User: The target is a STAS-like domain-containing protein from Limosilactobacillus, and the binder is a nanobody.

Target: MKKIIVKDLIKSDSATSPEKAEPLYNALVESVNNEEKVSVDFSNLVTITTAFFNSSIGKLYSTYSADTLNKFIKLDGKTLTTLQFDKLKLVMQNAKSKLSENDIQEEID

Starting nanobody: QVQLQESGGGLVQPGGSLRLSCAASGSSISGFFMGWYRQPPGKQREWVATILPIDAENYADSVKGRFAISRDNAKNTVYLQMNDLKPEDTAVYYCNAGLGSINSWGQGTQVTVSS

This is the structural model for those sequences.
């Protein structure tokens, strides 16, 4: 399983902006499209914002089903602090709620 | 509407292990935020572990290193592997499924850790 170390990928310990999230988002899209399993390691980040999580992780739900993402992407929650994990959870809740109320209803017959 | 059924509870000695299962029906759990909570005797229900979509997991400090949450989407089931059990782990354990405004609970399974 391929491993992405976020700090190394973004070359910073501050995961704070959509621009910094873009390398992670693109790497995850590439892995999913190539059907390659990938693990994401969030170790040694001083700051991670909801903007970063939304633009790297939350954005994936606009293109891929939860089943597809679960098949190829593993987020290593042990590498997140509790506060960082709660930010990720909030971002995923917002992304899932919008998708399930509008688009999934029409596609799931 | 997702329905949840816990199983695997029982009486176990300190230091022992149990594996709890939470079988879901009515919906696929793959997009759900799945978790385990417990209610010790005479206390409020407390969080134990959560597993997000894309399998990010987190644990309460009191169980970290001893408990492991996992999911098997093909079996529509969530597990809690409990190792090195202690008397303070005695509780009714509840499975929880969340997605947006959806918040579903099982009826619980009793775990008793006693010599």
């Amino acid at each position: 399983m391929k491993k992405i170390i976020v700090k190394d990928l973004i070359k910073s310990d501050s995961a704070t902006s959509p621009e910094k999230a873009e390398p992670l988002y693109n790497a995850l899209v590439e892995s999913v499209n190539n059907e390659e399993k990938v693990s994401v390691d969030f170790s040694n980040l001083v700051t991670i914002t909801t903007a970063f999580f939304n633009s790297s992780i939350g954005k994936l739900y606009s293109t891929y089903s939860a089943d597809t993402l679960n098949k190829f992407i593993k987020l290593d929650g042990k590498t997140l602090t509790t506060l960082q994990f709660d930010k990720l959870k909030l971002v995923m809740q917002n992304a899932k709620s919008k998708l399930s109320e509008n688009d999934i209803q029409e596609e799931i017959d | 509407q997702v329905q949840l059924q816990e199983s695997g509870g029982g009486l176990v000695q300190p230091g022992g292990s149990l594996r709890l299962s939470c079988a879901a029906s009515g919906s696929s759990i793959s997009g759900f935020f799945m978790g385990w909570y417990r209610q010790p005797p005479g206390k409020q229900r407390e969080w134990v572990a959560t597993i997000l979509p894309i399998d990010a997991e987190n644990y309460a400090d009191s169980v970290k290193g001893r408990f492991a949450i996992s999911r098997d989407n093909a079996k529509n089931t969530v597990y809690l592997q409990m190792n090195d059990l202690k008397p303070e782990d005695t509780a009714v354990y509840y499975c929880n499924a969340g997605l947006g405004s959806i918040n579903s609970w099982g009826q619980g399974t009793q775990v008793t850790v006693s010599s």

How does this design sit on the target?

Expert: Mostly through CDR2. With each chain numbered sequentially, nanobody Leu52 lies against the target helix bearing Phe85, Leu88, Lys89 and Met92, while Ile54 nestles among the target's Tyr61, Leu69, Ile73, Leu75 and Met92. In CDR1, Ser30 hydrogen-bonds to the target's Asp67 and Asn70, and Phe33 covers its Lys89, Met92 and Gln93. In CDR3, Leu99 meets target Lys96. All structures and outcomes here come from computation, not from experiment.

User: What does F33S+N58I do?

Expert: Predicted affinity is lower than for the starting design. Ser33 only grazes the target's Lys89 and Gln93 and no longer reaches Met92, while Ile58 in CDR2 rests on target Phe85 as asparagine does. Losing the ring's coverage may contribute, but the two substitutions can't be separated here.

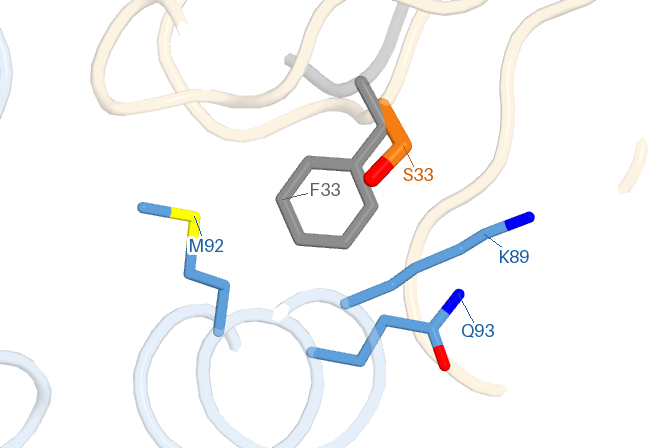
F33S beside target Lys89, Met92 and Gln93, with the old side chain gray, the new one orange and target residues blue. Dashes in these pictures mark polar contacts in a single prediction; the description keeps to bonds found in a majority of the models.

User: And F33P+P53A?

Expert: This variant comes out far behind in the prediction, with no reliable placement on the target. Both original residues touch target Met92. Adding a proline to one loop and removing one from another could also disturb their shapes.

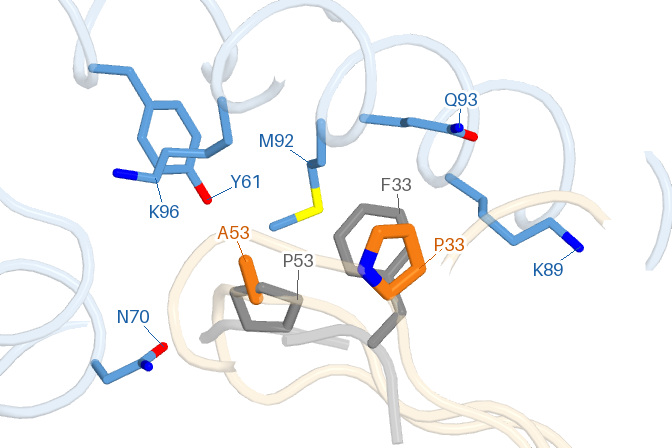
F33P+P53A with target Asn70, Lys89, Met92 and Gln93.

User: What about F33S+A56I?

Expert: Predicted affinity is about unchanged. Ser33 has no lasting contact, but in CDR2, Ile56 presses against the target's Gly77, Phe85 and Leu88, which alanine merely brushes. The added hydrophobic contact may offset the missing ring. The starting design remains the current lead.

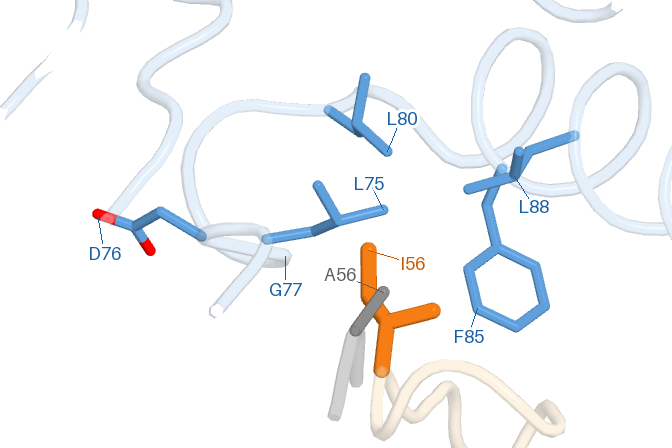
A56I among target Leu75, Gly77, Phe85 and Leu88.

User: How does L52T+N58H fare?

Expert: It is predicted to diminish binding sharply. Both original residues lean on target Phe85, and with polar replacements the nanobody has no dependable pose. This pair alone can't show which substitution matters.

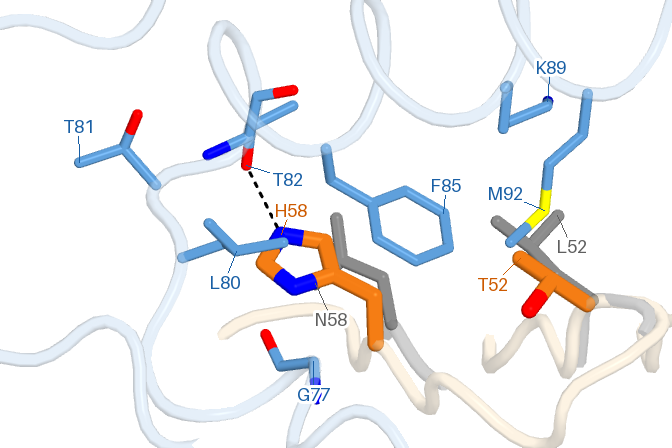
L52T+N58H near target Phe85, Lys89 and Met92.

User: What happens with S30N+E57R?

Expert: Predicted affinity is much lower, and the binding pose is uncertain. Ser30's hydrogen bond to target Asp67 may not tolerate a longer side chain. Position 57 in CDR2 scarcely touches the target, but arginine there might be repelled by the target's nearby Lys78.

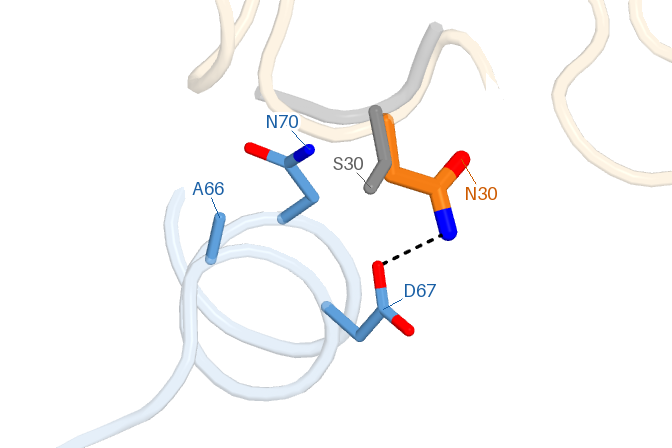
S30N next to target Ala66, Asp67 and Asn70.

User: And L52T by itself?

Expert: It comes out far behind in the prediction, again without a trustworthy pose, so this substitution suffices for a large loss. Threonine is shorter and more polar than leucine, and probably can't cover the nonpolar surface of the target's Phe85, Leu88, Lys89 and Met92.

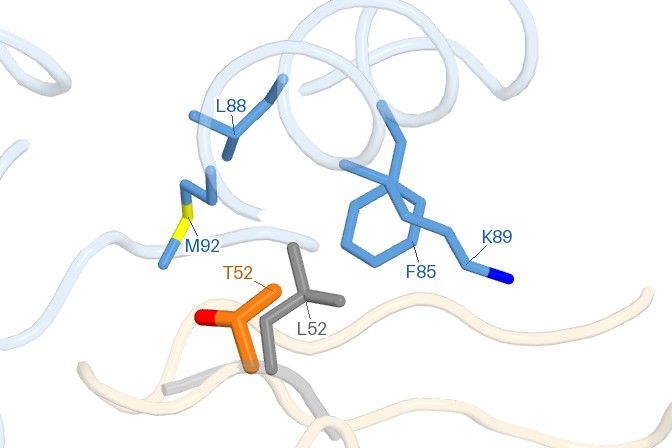
L52T facing target Phe85, Leu88, Lys89 and Met92.

User: What does S30T+G31F do in CDR1?

Expert: Predicted affinity is lower, with no clear placement. Gly31 skims the target's Ala66, Asn70 and Lys96, so a ring there might crowd the interface. Threonine keeps Ser30's hydroxyl, though its added branch could interfere too.

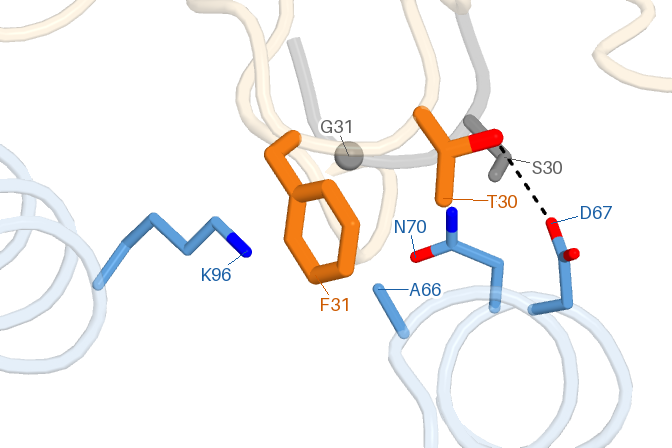
S30T+G31F with target Ala66, Asp67, Asn70 and Lys96.

User: How about D55W+N58S in CDR2?

Expert: This pair is predicted to boost binding and becomes the current lead. Asp55 hardly meets the target, whereas Trp55 lies against target Lys74 and forms a backbone hydrogen bond with Leu75 in the same strand. An indole ring suits lysine's long hydrocarbon stem, which may explain the gain. Ser58 keeps the contact with target Phe85, and the nanobody's backbone bonds to target Asn70 rearrange.

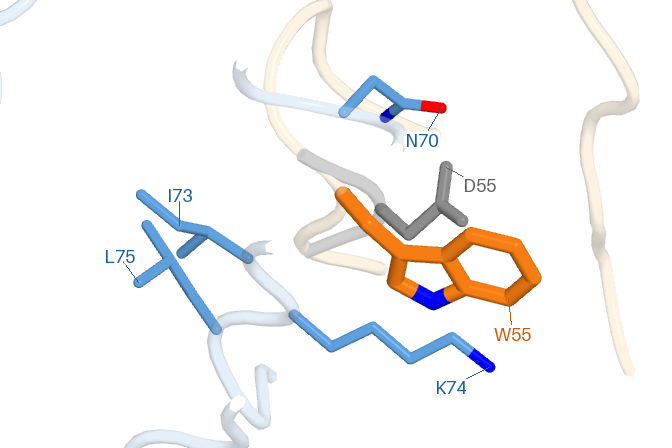
D55W beside target Asn70, Ile73, Lys74 and Leu75.

User: What does F33G do on that background?

Expert: Predicted affinity is much lower than the current lead's. Glycine keeps none of phenylalanine's contacts with the target's Lys89, Met92 and Gln93. That likely leaves a gap against the helix and may loosen the nanobody's backbone.

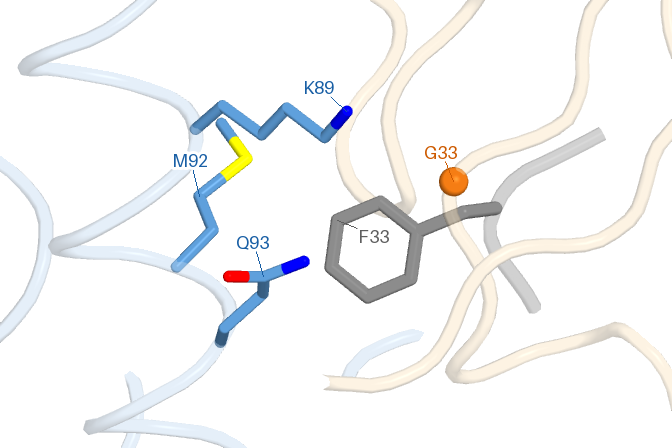
F33G opposite target Lys89, Met92 and Gln93.

User: And I54M?

Expert: It comes out ahead in the prediction and is carried forward. Met54 retains the target's Tyr61, Leu69, Ile73 and Leu75, though not Met92 in this model, and its backbone bonds to Asn70 and Leu75. Nanobody Ser30 also regains hydrogen bonds to the target. A flexible, unbranched side chain may seat the loop better in this hydrophobic pocket.

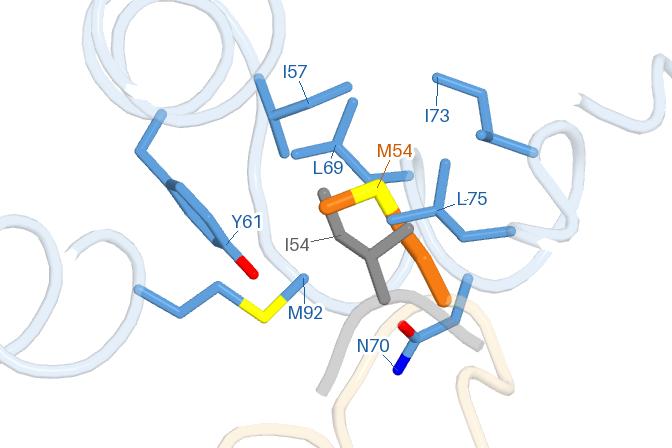
I54M among target Ile57, Tyr61, Leu69, Ile73, Leu75 and Met92.

User: What about L52M+M54W?

Expert: The pair is predicted to diminish binding greatly, and no convincing pose emerges. Tryptophan may be too bulky for the pocket by target Tyr61 and Leu69, or methionine may match the Phe85 surface less well than leucine.

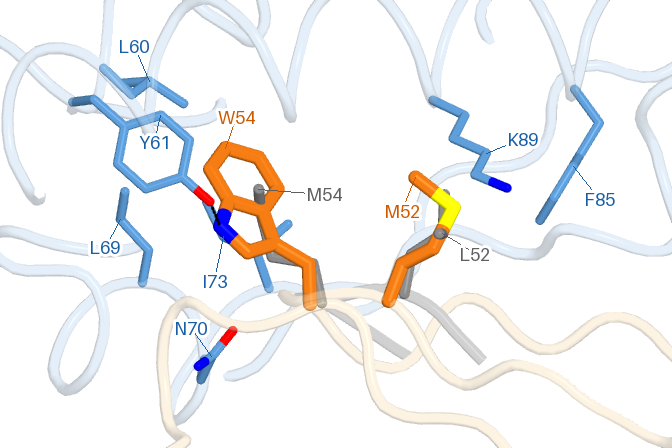
L52M+M54W with target Tyr61, Leu69, Ile73, Phe85 and Lys89.

User: How does F33N+L99K turn out?

Expert: Predicted affinity is much higher, making this the current lead. Asn33 trades the ring's nonpolar contacts for hydrogen bonds to target Gln93 and the backbone of Lys89. Lys99 trades leucine's contact with target Lys96 for a hydrogen bond to the backbone of Ala95, in a target loop. Nanobody Gly100 also pairs with Gln93's backbone, and Met54 reaches target Ile57. This region seems to reward well-placed polar groups, though the credit belongs to the pair.

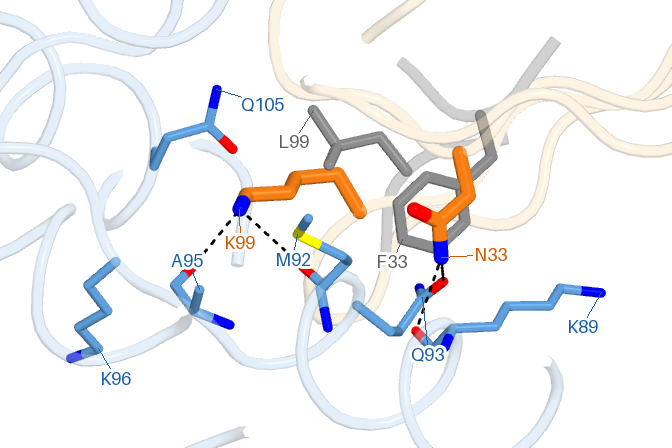
F33N+L99K near target Lys89, Gln93, Ala95 and Lys96.

User: What does N33Y+S58M do?

Expert: It comes out behind the current lead in the prediction. Tyr33 lies on the target's Lys89 and Gln93 without asparagine's hydrogen bonds, and nanobody Thr50 loses Lys89. Met58 adds contact with target Leu80, but apparently not enough to compensate.

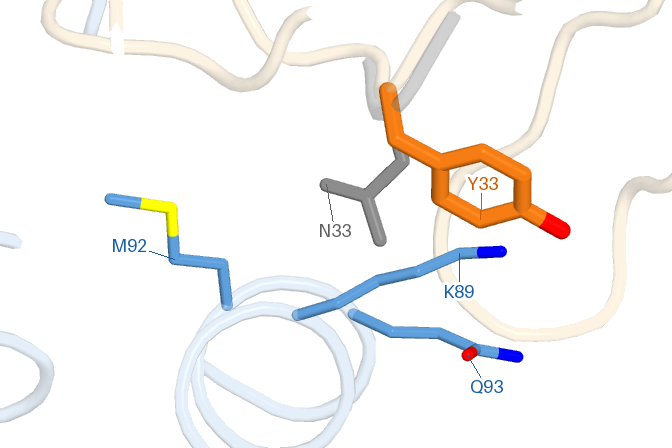
N33Y beside target Lys89, Met92 and Gln93.

User: And L52F+M54V?

Expert: Predicted affinity is far lower, with no well-defined pose. Valine may underfill the pocket that Met54 occupies, while phenylalanine may crowd Leu52's spot beside target Phe85 and Met92.

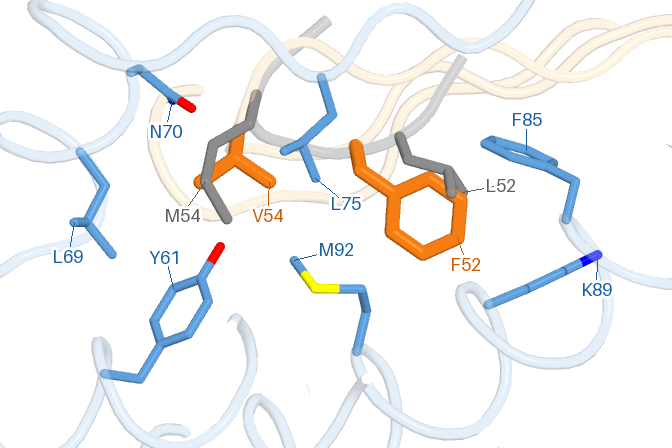
L52F+M54V with target Tyr61, Leu69, Leu75, Phe85 and Met92.

User: What about L52F+P53Y?

Expert: This is predicted to diminish binding severely, leaving the placement unresolved. Two rings replace compact residues that both touch target Met92, which suggests crowding. Losing proline's rigidity could matter as well.

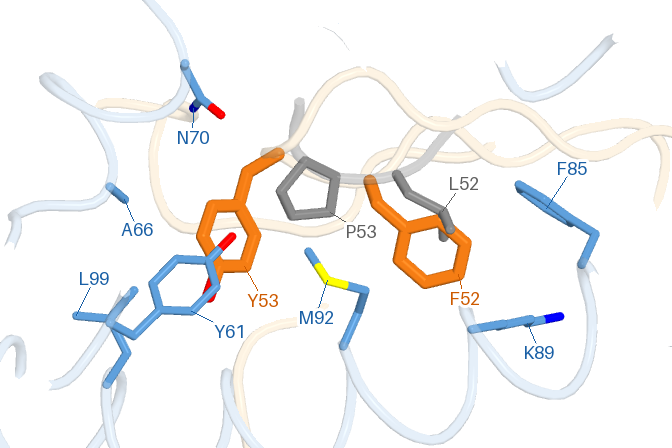
L52F+P53Y near target Tyr61, Asn70, Phe85 and Met92.

User: What does S58N, restoring the original residue, do?

Expert: It comes out about level in the prediction, so Ser58 stays. Asn58 keeps target Phe85 and adds a hydrogen bond to Thr82, to no evident benefit. This suggests that D55W drives the gain from D55W+N58S, although the background differs.

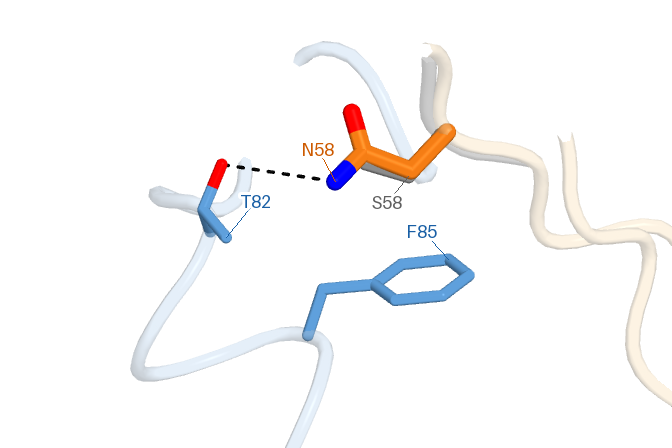
S58N next to target Thr82 and Phe85.

User: And S27A in CDR1?

Expert: Predicted affinity is essentially the same, and the current lead stands. Neither serine nor alanine keeps a persistent contact with the target, so the hydroxyl appears dispensable.

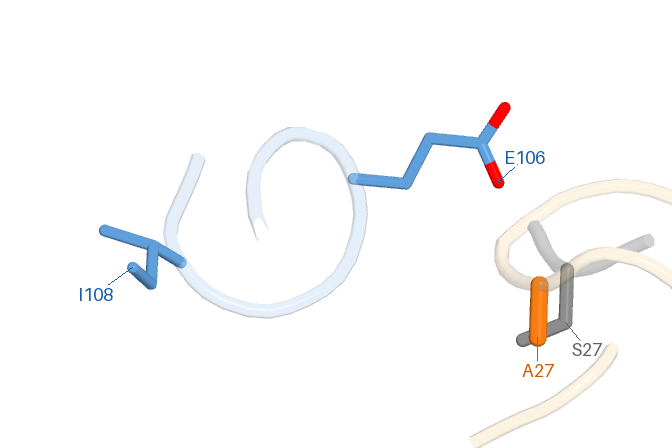
S27A with target Glu106 and Ile108.

User: How does S30G+I102D fare?

Expert: It is predicted to leave binding about as it is, and isn't carried forward. Gly30 loses the hydrogen bond to target Asp67 but keeps the backbone bond to Asn70. In CDR3, Asp102 only grazes target Gln93, to which Ile102's backbone bonds. The contacts don't explain why these losses go unpenalized.

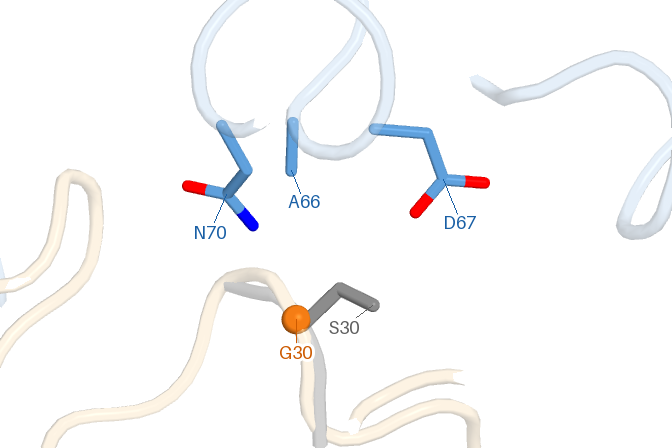
S30G beside target Ala66, Asp67 and Asn70.

User: Which design is best overall?

Expert: The one carrying F33N+I54M+D55W+N58S+L99K. Its predicted affinity is much higher than the starting design's, and its interface is modelled with confidence.

Final nanobody: QVQLQESGGGLVQPGGSLRLSCAASGSSISGFNMGWYRQPPGKQREWVATILPMWAESYADSVKGRFAISRDNAKNTVYLQMNDLKPEDTAVYYCNAGKGSINSWGQGTQVTVSS

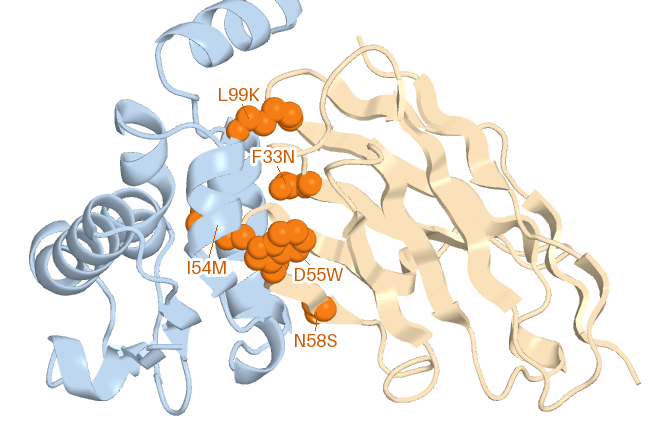
The final complex, with the target pale blue, the nanobody pale orange and side chains that differ from the start as orange spheres.

User: So what does this target want from a binder?

Expert: The predictions favor a hydrophobic CDR2 core with hydrogen bonds around it. That means leucine at nanobody position 52 against the target's Phe85 helix, proline kept at 53, flexible methionine at 54 in the pocket by target Tyr61 and Leu75, and tryptophan at 55 along target Lys74. They also favor Asn33 and Lys99 together, bonding to the target's Gln93 and the backbones of Lys89 and Ala95. Position 58 accepts serine or asparagine, and position 27 serine or alanine.

They disfavor threonine at 52 and glycine at 33, each a large predicted loss alone. Other replacements at 52 or 53, tryptophan or valine at 54, and larger residues at 30 or 31 also look risky, though that evidence comes only from paired substitutions.